# Changing a nanobody against a DUF1573 protein

The nanobody covered a patch of strands and adjoining loop on its target, a DUF1573 domain-containing protein from Bacteroidales. The strands offered acidic side chains among hydrophobic ones, while the loop was rich in lysine.

Target sequence: MRIIKVIFGFSILLTFSCGSKSTTTAEQVLDSTRFAELTYIDDFFDAGTVHSGEQVKHSFRFRNTGNAPLVVKDIIPSCGCTKVEVSKKILKPNEEAYIDVIFDSKGWYGSQYKAVTLRTNGVIREKSVTLKVNVIP

Starting nanobody: QGQLVESGGGLVQPGGSLRLSCADAGDNVGNYIMAWYRQAPGKERELVARISRIGVIKYADFVKGRFTISRDNAKSTLYLQMNSLKPEDTAMYYCARLPVDTLDDDYWGQGTRVTVSA

Here is the predicted structure of the unmutated complex.
């Protein structure tokens, strides 16, 4: 006896796709999207061979590839034989600047690698460039 | 303070030479990163050469050894020696001081005109 079945059919037109629910996560991401980023255009220069007592000069180029101001906090040469300067200490997004380097080869001989480190407010706080030169008598 | 005053521009034939000067009335040329820029009609202003406070020099690629930037700190004067001039070098040439520690804009002189034509 009896039965039935209602089988059917439940027309599940509840498959309404709702709108996106990702709108709330967008607010949380906004605070994490502001950053400075130091990117070197060139980070290595081989000056070849010089005689001891010659000065070796080079400009390394860098850019703020972030979306907030990049601040150069310190410029740290690997030795006192290396004179250094940045052309800008505060860079807007996409702005470029230089590390100007003079190595005094007086009293040095052989293969020399002189590093210069920038300390910044970038995502990676310290990044370096290297000047290579071979010094002969 | 100080005002940058360029001089030495003029009309010259292709292959000729000019020496531009930039005087900084006031003080301290040696305390700045100094540069020469140029602007041709209808074009963006572009770097020609710069000299850092510690004496490192950078030239634009188009210079190709034809120009020489120098500085005489005793006379508070910046120079641009321009040799082997081409018609493409026709532009207004500007002396500039470049700020290091701030977001302030570069400070410019009024410019001197260079015209290279037959």
């Amino acid at each position: 006896m009896r039965i039935i079945k209602v089988i059917f059919g439940f027309s599940i037109l509840l498959t309404f796709s709702c709108g996106s629910k990702s709108t709330t996560t967008a607010e949380q991401v906004l605070d994490s999207t502001r950053f400075a980023e130091l990117t070197y255009i060139d980070d290595f220069f081989d000056a070849g061979t010089v005689h001891s007592g010659e000065q070796v000069k080079h400009s390394f180029r860098f850019r703020n590839t972030g979306n907030a101001p990049l601040v150069v906090k310190d410029i740290i040469p690997s030795c006192g034989c290396t004179k250094v300067e940045v052309s800008k200490k505060i860079l807007k997004p996409n702005e470029e600047a230089y590390i100007d380097v003079i190595f005094d080869s007086k009293g040095w001989y052989g293969s020399q690698y002189k590093a210069v480190t920038l300390r910044t407010n970038g995502v990676i706080r310290e990044k370096s460039v290297t000047l290579k030169v071979n010094v002969i008598p | 303070q100080g005002q940058l005053v360029e001089s030495g521009g003029g009309l010259v034939q292709p292959g000729g030479s000019l020496r531009l000067s930039c005087a900084d009335a006031g003080d301290n040329v040696g305390n700045y990163i100094m540069a020469w820029y140029r602007q041709a009609p209808g074009k963006e202003r572009e770097l020609v050469a710069r000299i850092s406070r510690i004496g490192v020099i950078k030239y634009a690629d188009f210079v190709k050894g034809r120009f020489t930037i120098s500085r005489d700190n005793a006379k508070s004067t910046l120079y641009l020696q321009m040799n082997s001039l081409k018609p493409e070098d026709t532009a207004m040439y500007y002396c500039a001081r470049l700020p290091v520690d701030t977001l302030d804009d570069d400070y410019w002189g009024q410019g001197t005109r260079v015209t290279v034509s037959a």

Every structure and binding outcome here was computed, not measured. Residues are numbered sequentially along each chain, without an antibody numbering scheme.

In the starting model, the binder's CDR2 loop lay across the strands, where its R50 and R53 formed salt bridges with target D100 and E85, respectively. CDR3 followed the target loop from S87 to K92, and I33 of CDR1 rested against target S87. Each candidate was made from the best design so far, called the template.

## K58->N

Adding K58->N to the binder was predicted to make binding tighter. In CDR2, the lysine had leaned on target Y98, whereas the shorter, neutral asparagine formed a hydrogen bond with target S59. A compact, uncharged residue may have suited this part of the strands better than a long, positive one. This candidate became the template.

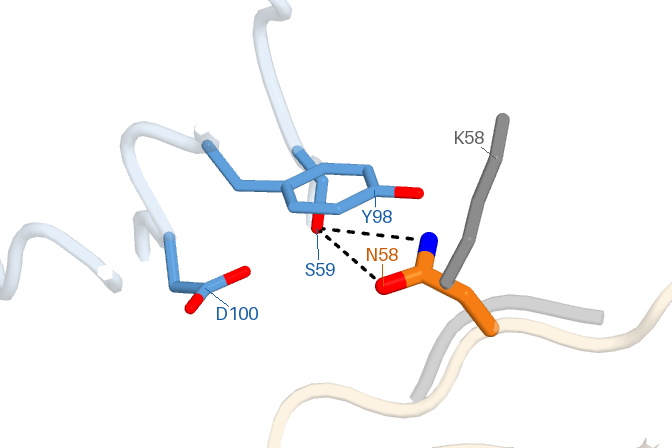
K58->N is shown near target S59, Y98 and D100, with the old side chain gray, the new one orange and target residues blue. Throughout, dashed lines are the polar contacts of just the one model drawn; the description keeps to bonds found in a majority of the models.

## R53->N + N58->D

The binder was changed by R53->N + N58->D, and what followed was a large predicted impairment. No reliable bound arrangement emerged. In the template, binder R53 had held target E85 through a salt bridge, packing and a backbone hydrogen bond, while binder N58 had bonded to target S59. Removing a positive charge and adding a negative one plausibly made CDR2 a poor match for the acidic strands, though neither change was tested alone. Both were dropped.

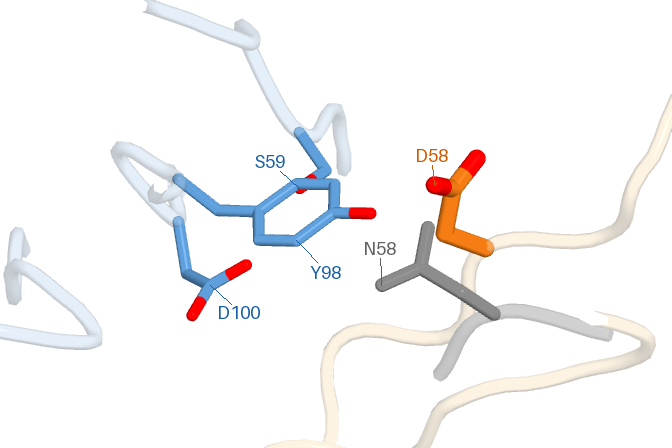
N58->D is shown with target S59, Y98 and D100.

## N58->K + L103->E

The N58->K + L103->E variant bound worse, according to the prediction. The restored lysine gave up the hydrogen bond to target S59 and returned to target Y98. In CDR3, the leucine had lain against target I90 and K92, but glutamate kept only I90. Lysine had already fared worse than asparagine at position 58, so the glutamate's share of the loss was unclear. The template stayed as it was.

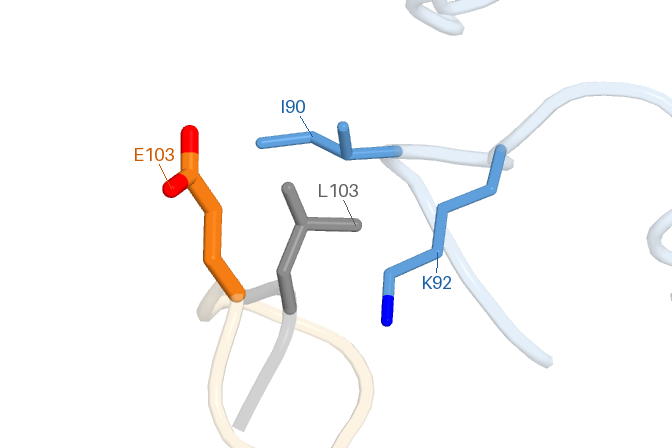
L103->E is shown beside target I90 and K92.

## D104->E

With D104->E added, binding was expected to be little different. This CDR3 aspartate had no stable contact with the target, and glutamate, one carbon longer with the same charge, only grazed target K88. The extra reach apparently found no useful partner, and the change was not kept.

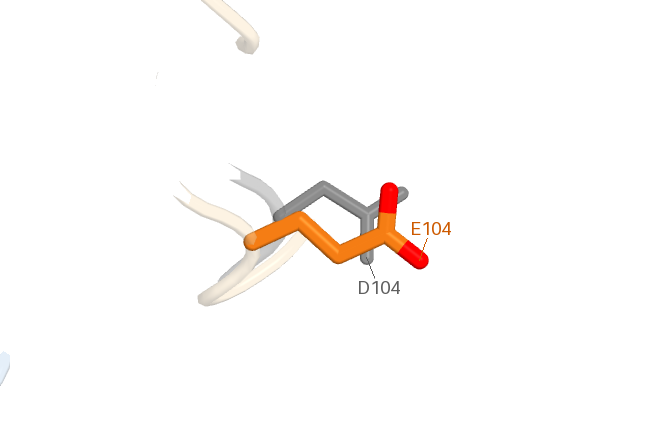
D104->E is shown with no target residue near enough to draw.

## V100->T

The change V100->T had no net effect on modelled binding. Binder V100, in CDR3, had rested on target S87 and K88, with a hydrogen bond joining its backbone to that of target K89. Threonine, similar in shape but polar, lost the K88 contact and kept the others. A bond between backbones needs no particular side chain, which may explain the tolerance. Valine stayed.

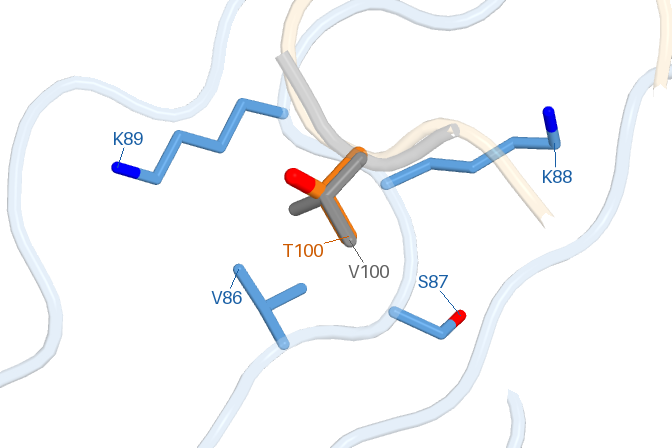
V100->T is shown with target V86, S87, K88 and K89.

## I54->L + V56->I

The I54->L + V56->I variant was predicted to bind worse. Binder I54 had nestled among target K83, V84, E85, D100 and I102, and leucine lost K83 and I102. At binder position 56, the larger isoleucine kept target D100 and I102 and also reached K57 and V101.

Elsewhere in CDR2, S52 left target D100, and backbone hydrogen bonds from R53 to target E85 and from G55 to target K57 disappeared. Even modest differences in branching and size seemed to unseat this loop, although neither change could be blamed alone. The pair was discarded.

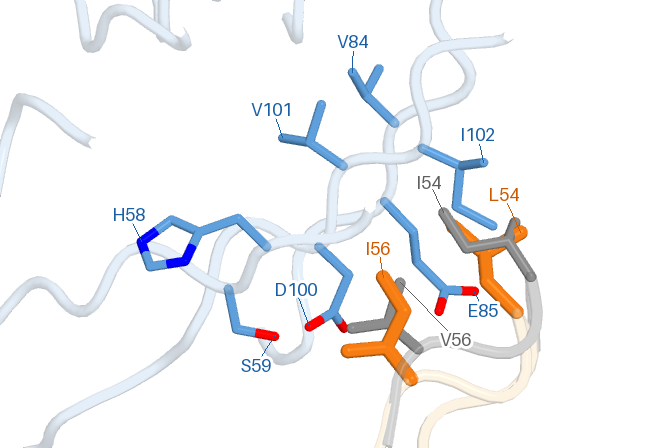
I54->L + V56->I is shown among target H58, S59, V84, E85, D100, V101 and I102.

## I54->W

Adding I54->W was expected to make binding weaker. Tryptophan retained the isoleucine's contacts with target K83, V84, E85 and I102, but not D100. Binder R53 lost its packing and backbone hydrogen bond with target E85, and binder G55 again lost its bond to target K57. The broad ring probably kept the neighboring backbone from settling on the strands, suggesting that shape mattered more here than hydrophobic bulk. The template kept isoleucine.

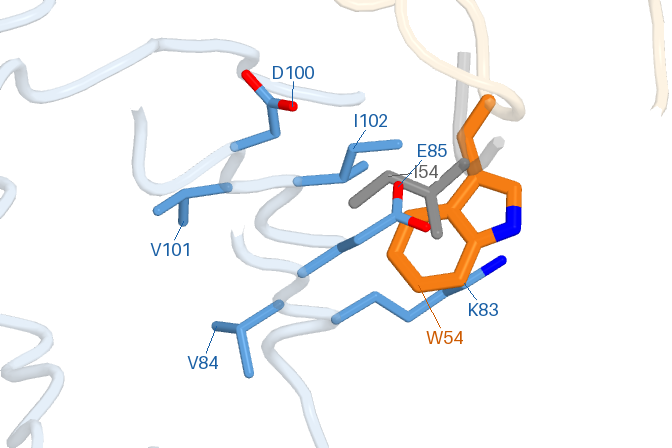
I54->W is shown with target K83, V84, E85, D100, V101 and I102.

## V100->Y

The binder was changed by V100->Y, with no net effect on predicted binding. Tyrosine preserved the valine's contacts, including the backbone bond, and added packing against target V86 and K89. Binder L103 gained a backbone hydrogen bond to target K92, but binder D101 traded its salt bridge with target K89 for simple packing. These gains and losses may have cancelled, or the side chain may have mattered little. The change was not carried forward.

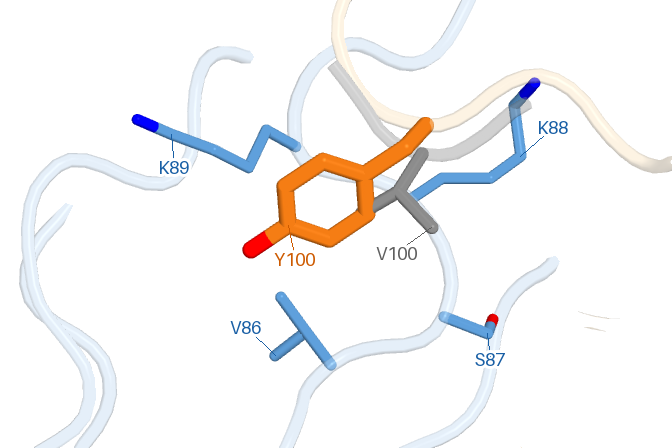
V100->Y is shown against target V86, S87, K88 and K89.

## S52->R + I54->V

The S52->R + I54->V variant was computed to bind far worse, and it could not be placed on the target with confidence. The small binder S52 had sat against target D100, next to the patch covered by binder I54. Arginine might have crowded that space, while valine might have left the patch underfilled. This candidate alone could not separate the two, and it was set aside.

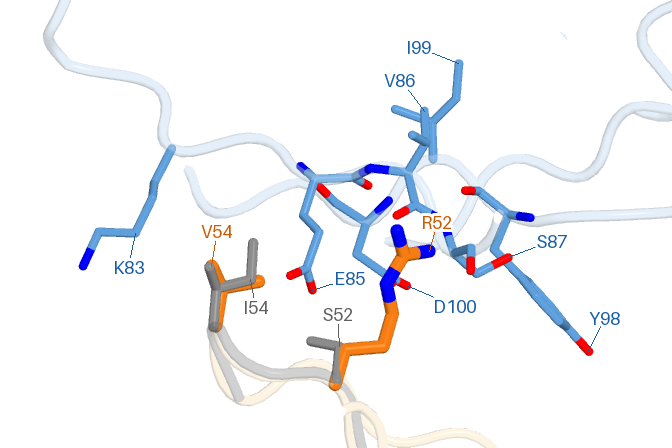
S52->R + I54->V is laid onto the template's pose, near target residues including K83, E85, Y98 and D100.

## P99->L + T102->K

Adding P99->L + T102->K left predicted binding about the same. In CDR3, P99 had only brushed target S87 and K88, and T102 had brushed target K88 and I90. Each replacement formed a backbone hydrogen bond with target K88. Placing another positive charge beside a lysine-rich loop may have offset those bonds, but the contacts did not settle the matter. Neither change was retained.

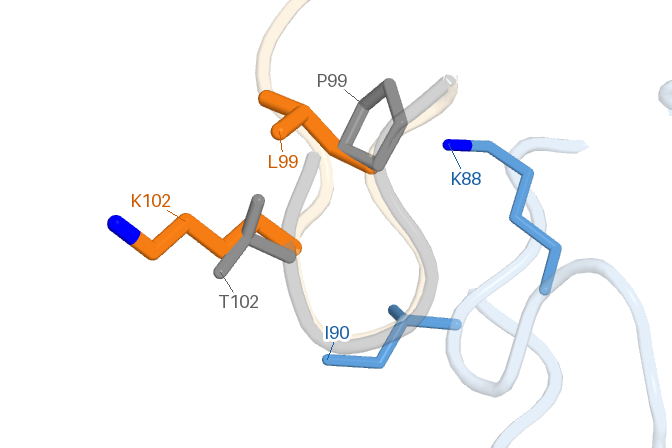
P99->L + T102->K is shown with target K88 and I90.

## T102->E

Changing the binder by T102->E brought no net effect on computed binding. Threonine had made glancing contact with target K88 and I90, and glutamate kept only the slight touch on I90. Although an acid might seem a natural partner for this loop's lysines, no salt bridge appeared. Threonine remained in the template.

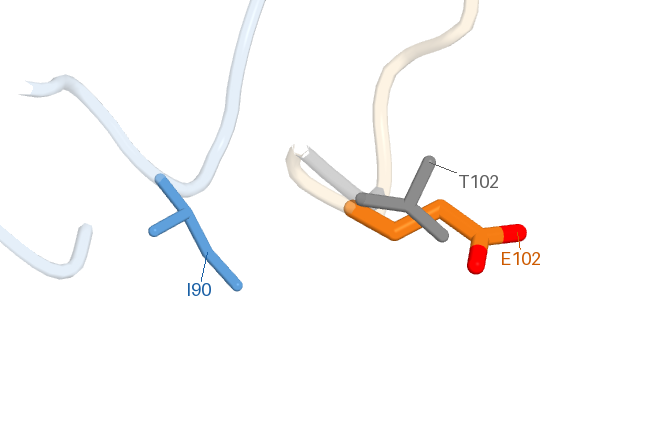
T102->E is shown beside target I90.

## S52->R

The S52->R variant was predicted to bind far worse. Where serine had fitted against target D100, arginine left no dependable model of the complex. This change was therefore enough to cause a loss like that of the earlier pair, leaving the effect of I54->V unknown. Arginine can pair well with aspartate, but here there was probably no room for its long side chain. Serine stayed.

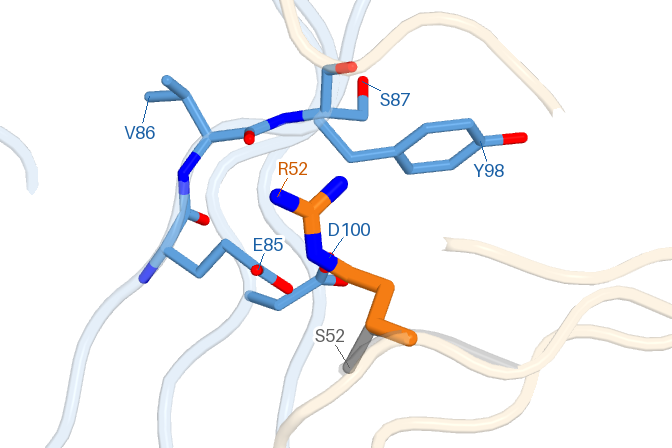
S52->R is laid onto the template's pose, with target E85, V86, S87, Y98 and D100.

## N58->P + L103->I

Adding N58->P + L103->I was expected to make binding tighter. In CDR2, proline replaced the hydrogen bond to target S59 with packing against the same residue. In CDR3, isoleucine kept the leucine's contacts with target I90 and K92 and also reached P69.

Binder I33 additionally met target E85, binder R50 formed a hydrogen bond with target S59, and binder T102 made a backbone hydrogen bond to target K88. The two nonpolar replacements seemed to seat all three CDRs more closely, though the credit belonged to the pair. This candidate became the template.

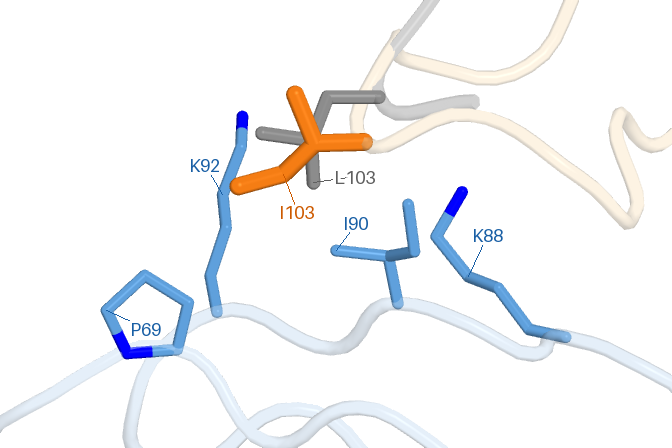
L103->I is shown with target P69, K88, I90 and K92.

## P99->N

The binder was changed by P99->N, and what followed was a predicted enhancement. Proline had only skimmed target S87 and K88, whereas asparagine made a backbone hydrogen bond to K88. Replacing proline frees a backbone NH and relaxes the chain's geometry, which may have helped CDR3 meet the loop. However, leucine had made such a bond without a gain, so the polar side chain, the newer template or the absence of T102->K may also have mattered. The change joined the template.

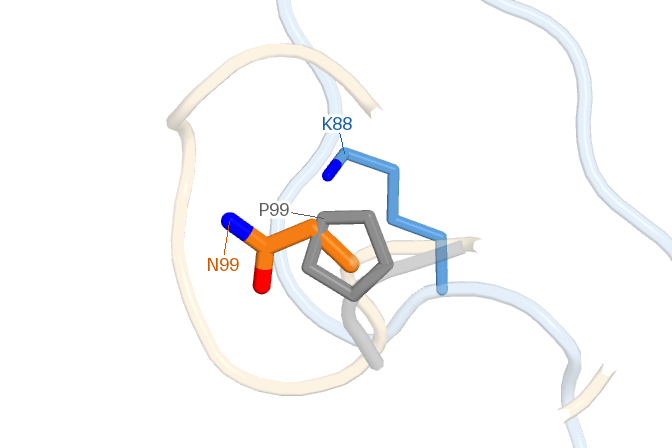
P99->N is shown beside target K88.

## P58->S

The P58->S variant bound worse in the prediction. Proline had pressed against target S59, while serine made only faint contact with target S59 and Y98. Binder V56 picked up a contact with S59, but CDR3 also shifted: its I103 left target P69, its D104 lost a backbone hydrogen bond to target K88, and the salt bridge with target K92 passed from binder D105 to D104. Small size was evidently not enough, and proline's rigid ring may have helped orient the binder. Proline was kept.

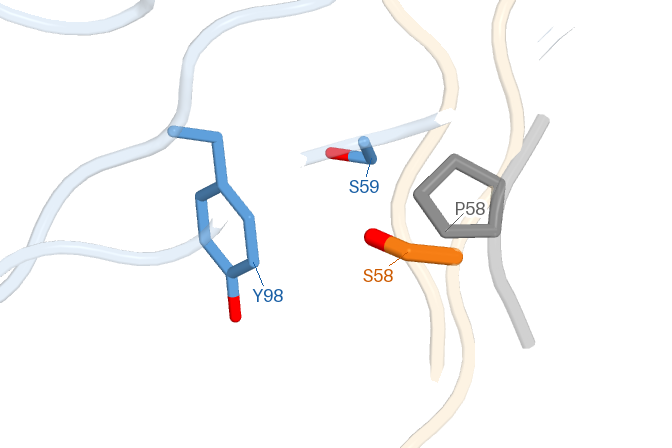
P58->S is shown with target S59 and Y98.

## I33->T + I103->L

Adding I33->T + I103->L was predicted to make binding much weaker. In CDR1, isoleucine had rested on target E85 and S87, but the smaller, polar threonine scarcely reached E85. Leucine at binder position 103 kept target P69, I90 and K92 and added a backbone hydrogen bond to K92.

Target K88 lost its backbone hydrogen bonds with binder T102 and D104, while gaining packing from binder V100 and a salt bridge with binder D106. The lost CDR1 packing was a plausible cause of the decline, but neither change was isolated. Both were rejected.

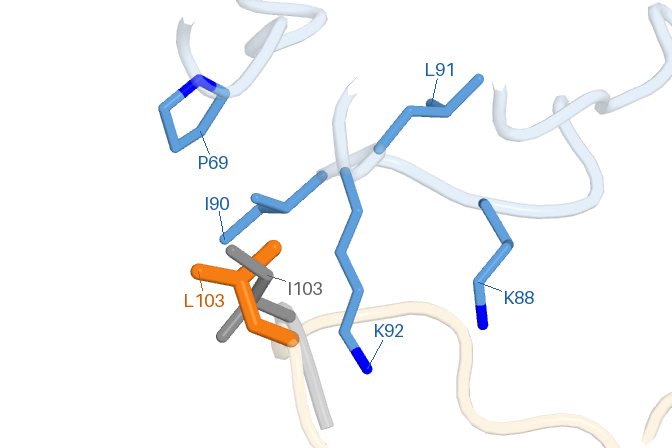
I103->L is shown among target P69, K88, I90, L91 and K92.

## K58->P + P99->N + L103->I

The best design overall was the template that emerged from P99->N. It differed from the starting nanobody by K58->P + P99->N + L103->I and was predicted to bind far better, with a confidently modelled interface.

Final nanobody: QGQLVESGGGLVQPGGSLRLSCADAGDNVGNYIMAWYRQAPGKERELVARISRIGVIPYADFVKGRFTISRDNAKSTLYLQMNSLKPEDTAMYYCARLNVDTIDDDYWGQGTRVTVSA

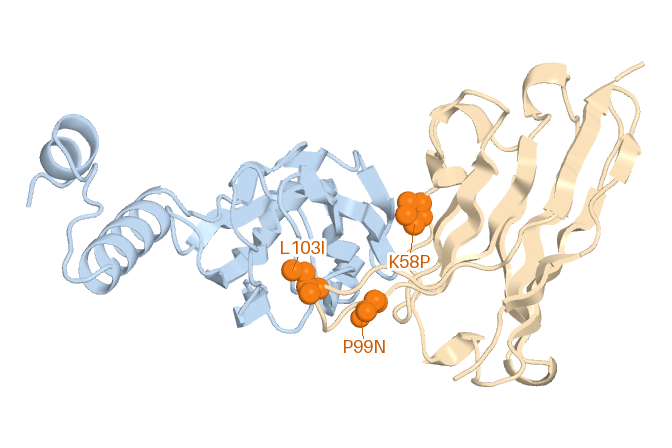
The whole final complex is shown with the target pale blue, the binder pale orange and the side chains from K58->P + P99->N + L103->I as orange spheres.

## What this target wanted from a binder

On the strands, the predictions favored a closely fitted CDR2. Binder R50 and R53 supplied positive partners for target D100 and E85, while position 52 called for a small residue such as serine. The branched, hydrophobic binder residues I54 and V56 covered the area around target I102, with binder G55 bonding to target K57. At binder position 58, asparagine outperformed lysine and proline outperformed serine. In CDR1, the best design kept the nonpolar I33 against target E85 and S87.

Along the lysine-rich loop, the favored CDR3 made backbone hydrogen bonds from N99, T102 and D104 to target K88, and from V100 to target K89. Its acidic D101 and D105 paired with target K89 and K92, and its hydrophobic I103 lay against target P69, I90 and K92. Binder positions 100, 102 and 104 tolerated the replacements tried but gained nothing evident from them.

The predictions argued against bulky residues at binder positions 52 and 54. They also disfavored the paired changes that made CDR2 more negative, reshaped its hydrophobic side chains or thinned the packing of CDR1. Extra contacts alone did not ensure better predicted binding, and several weaker candidates gained them while losing backbone hydrogen bonds.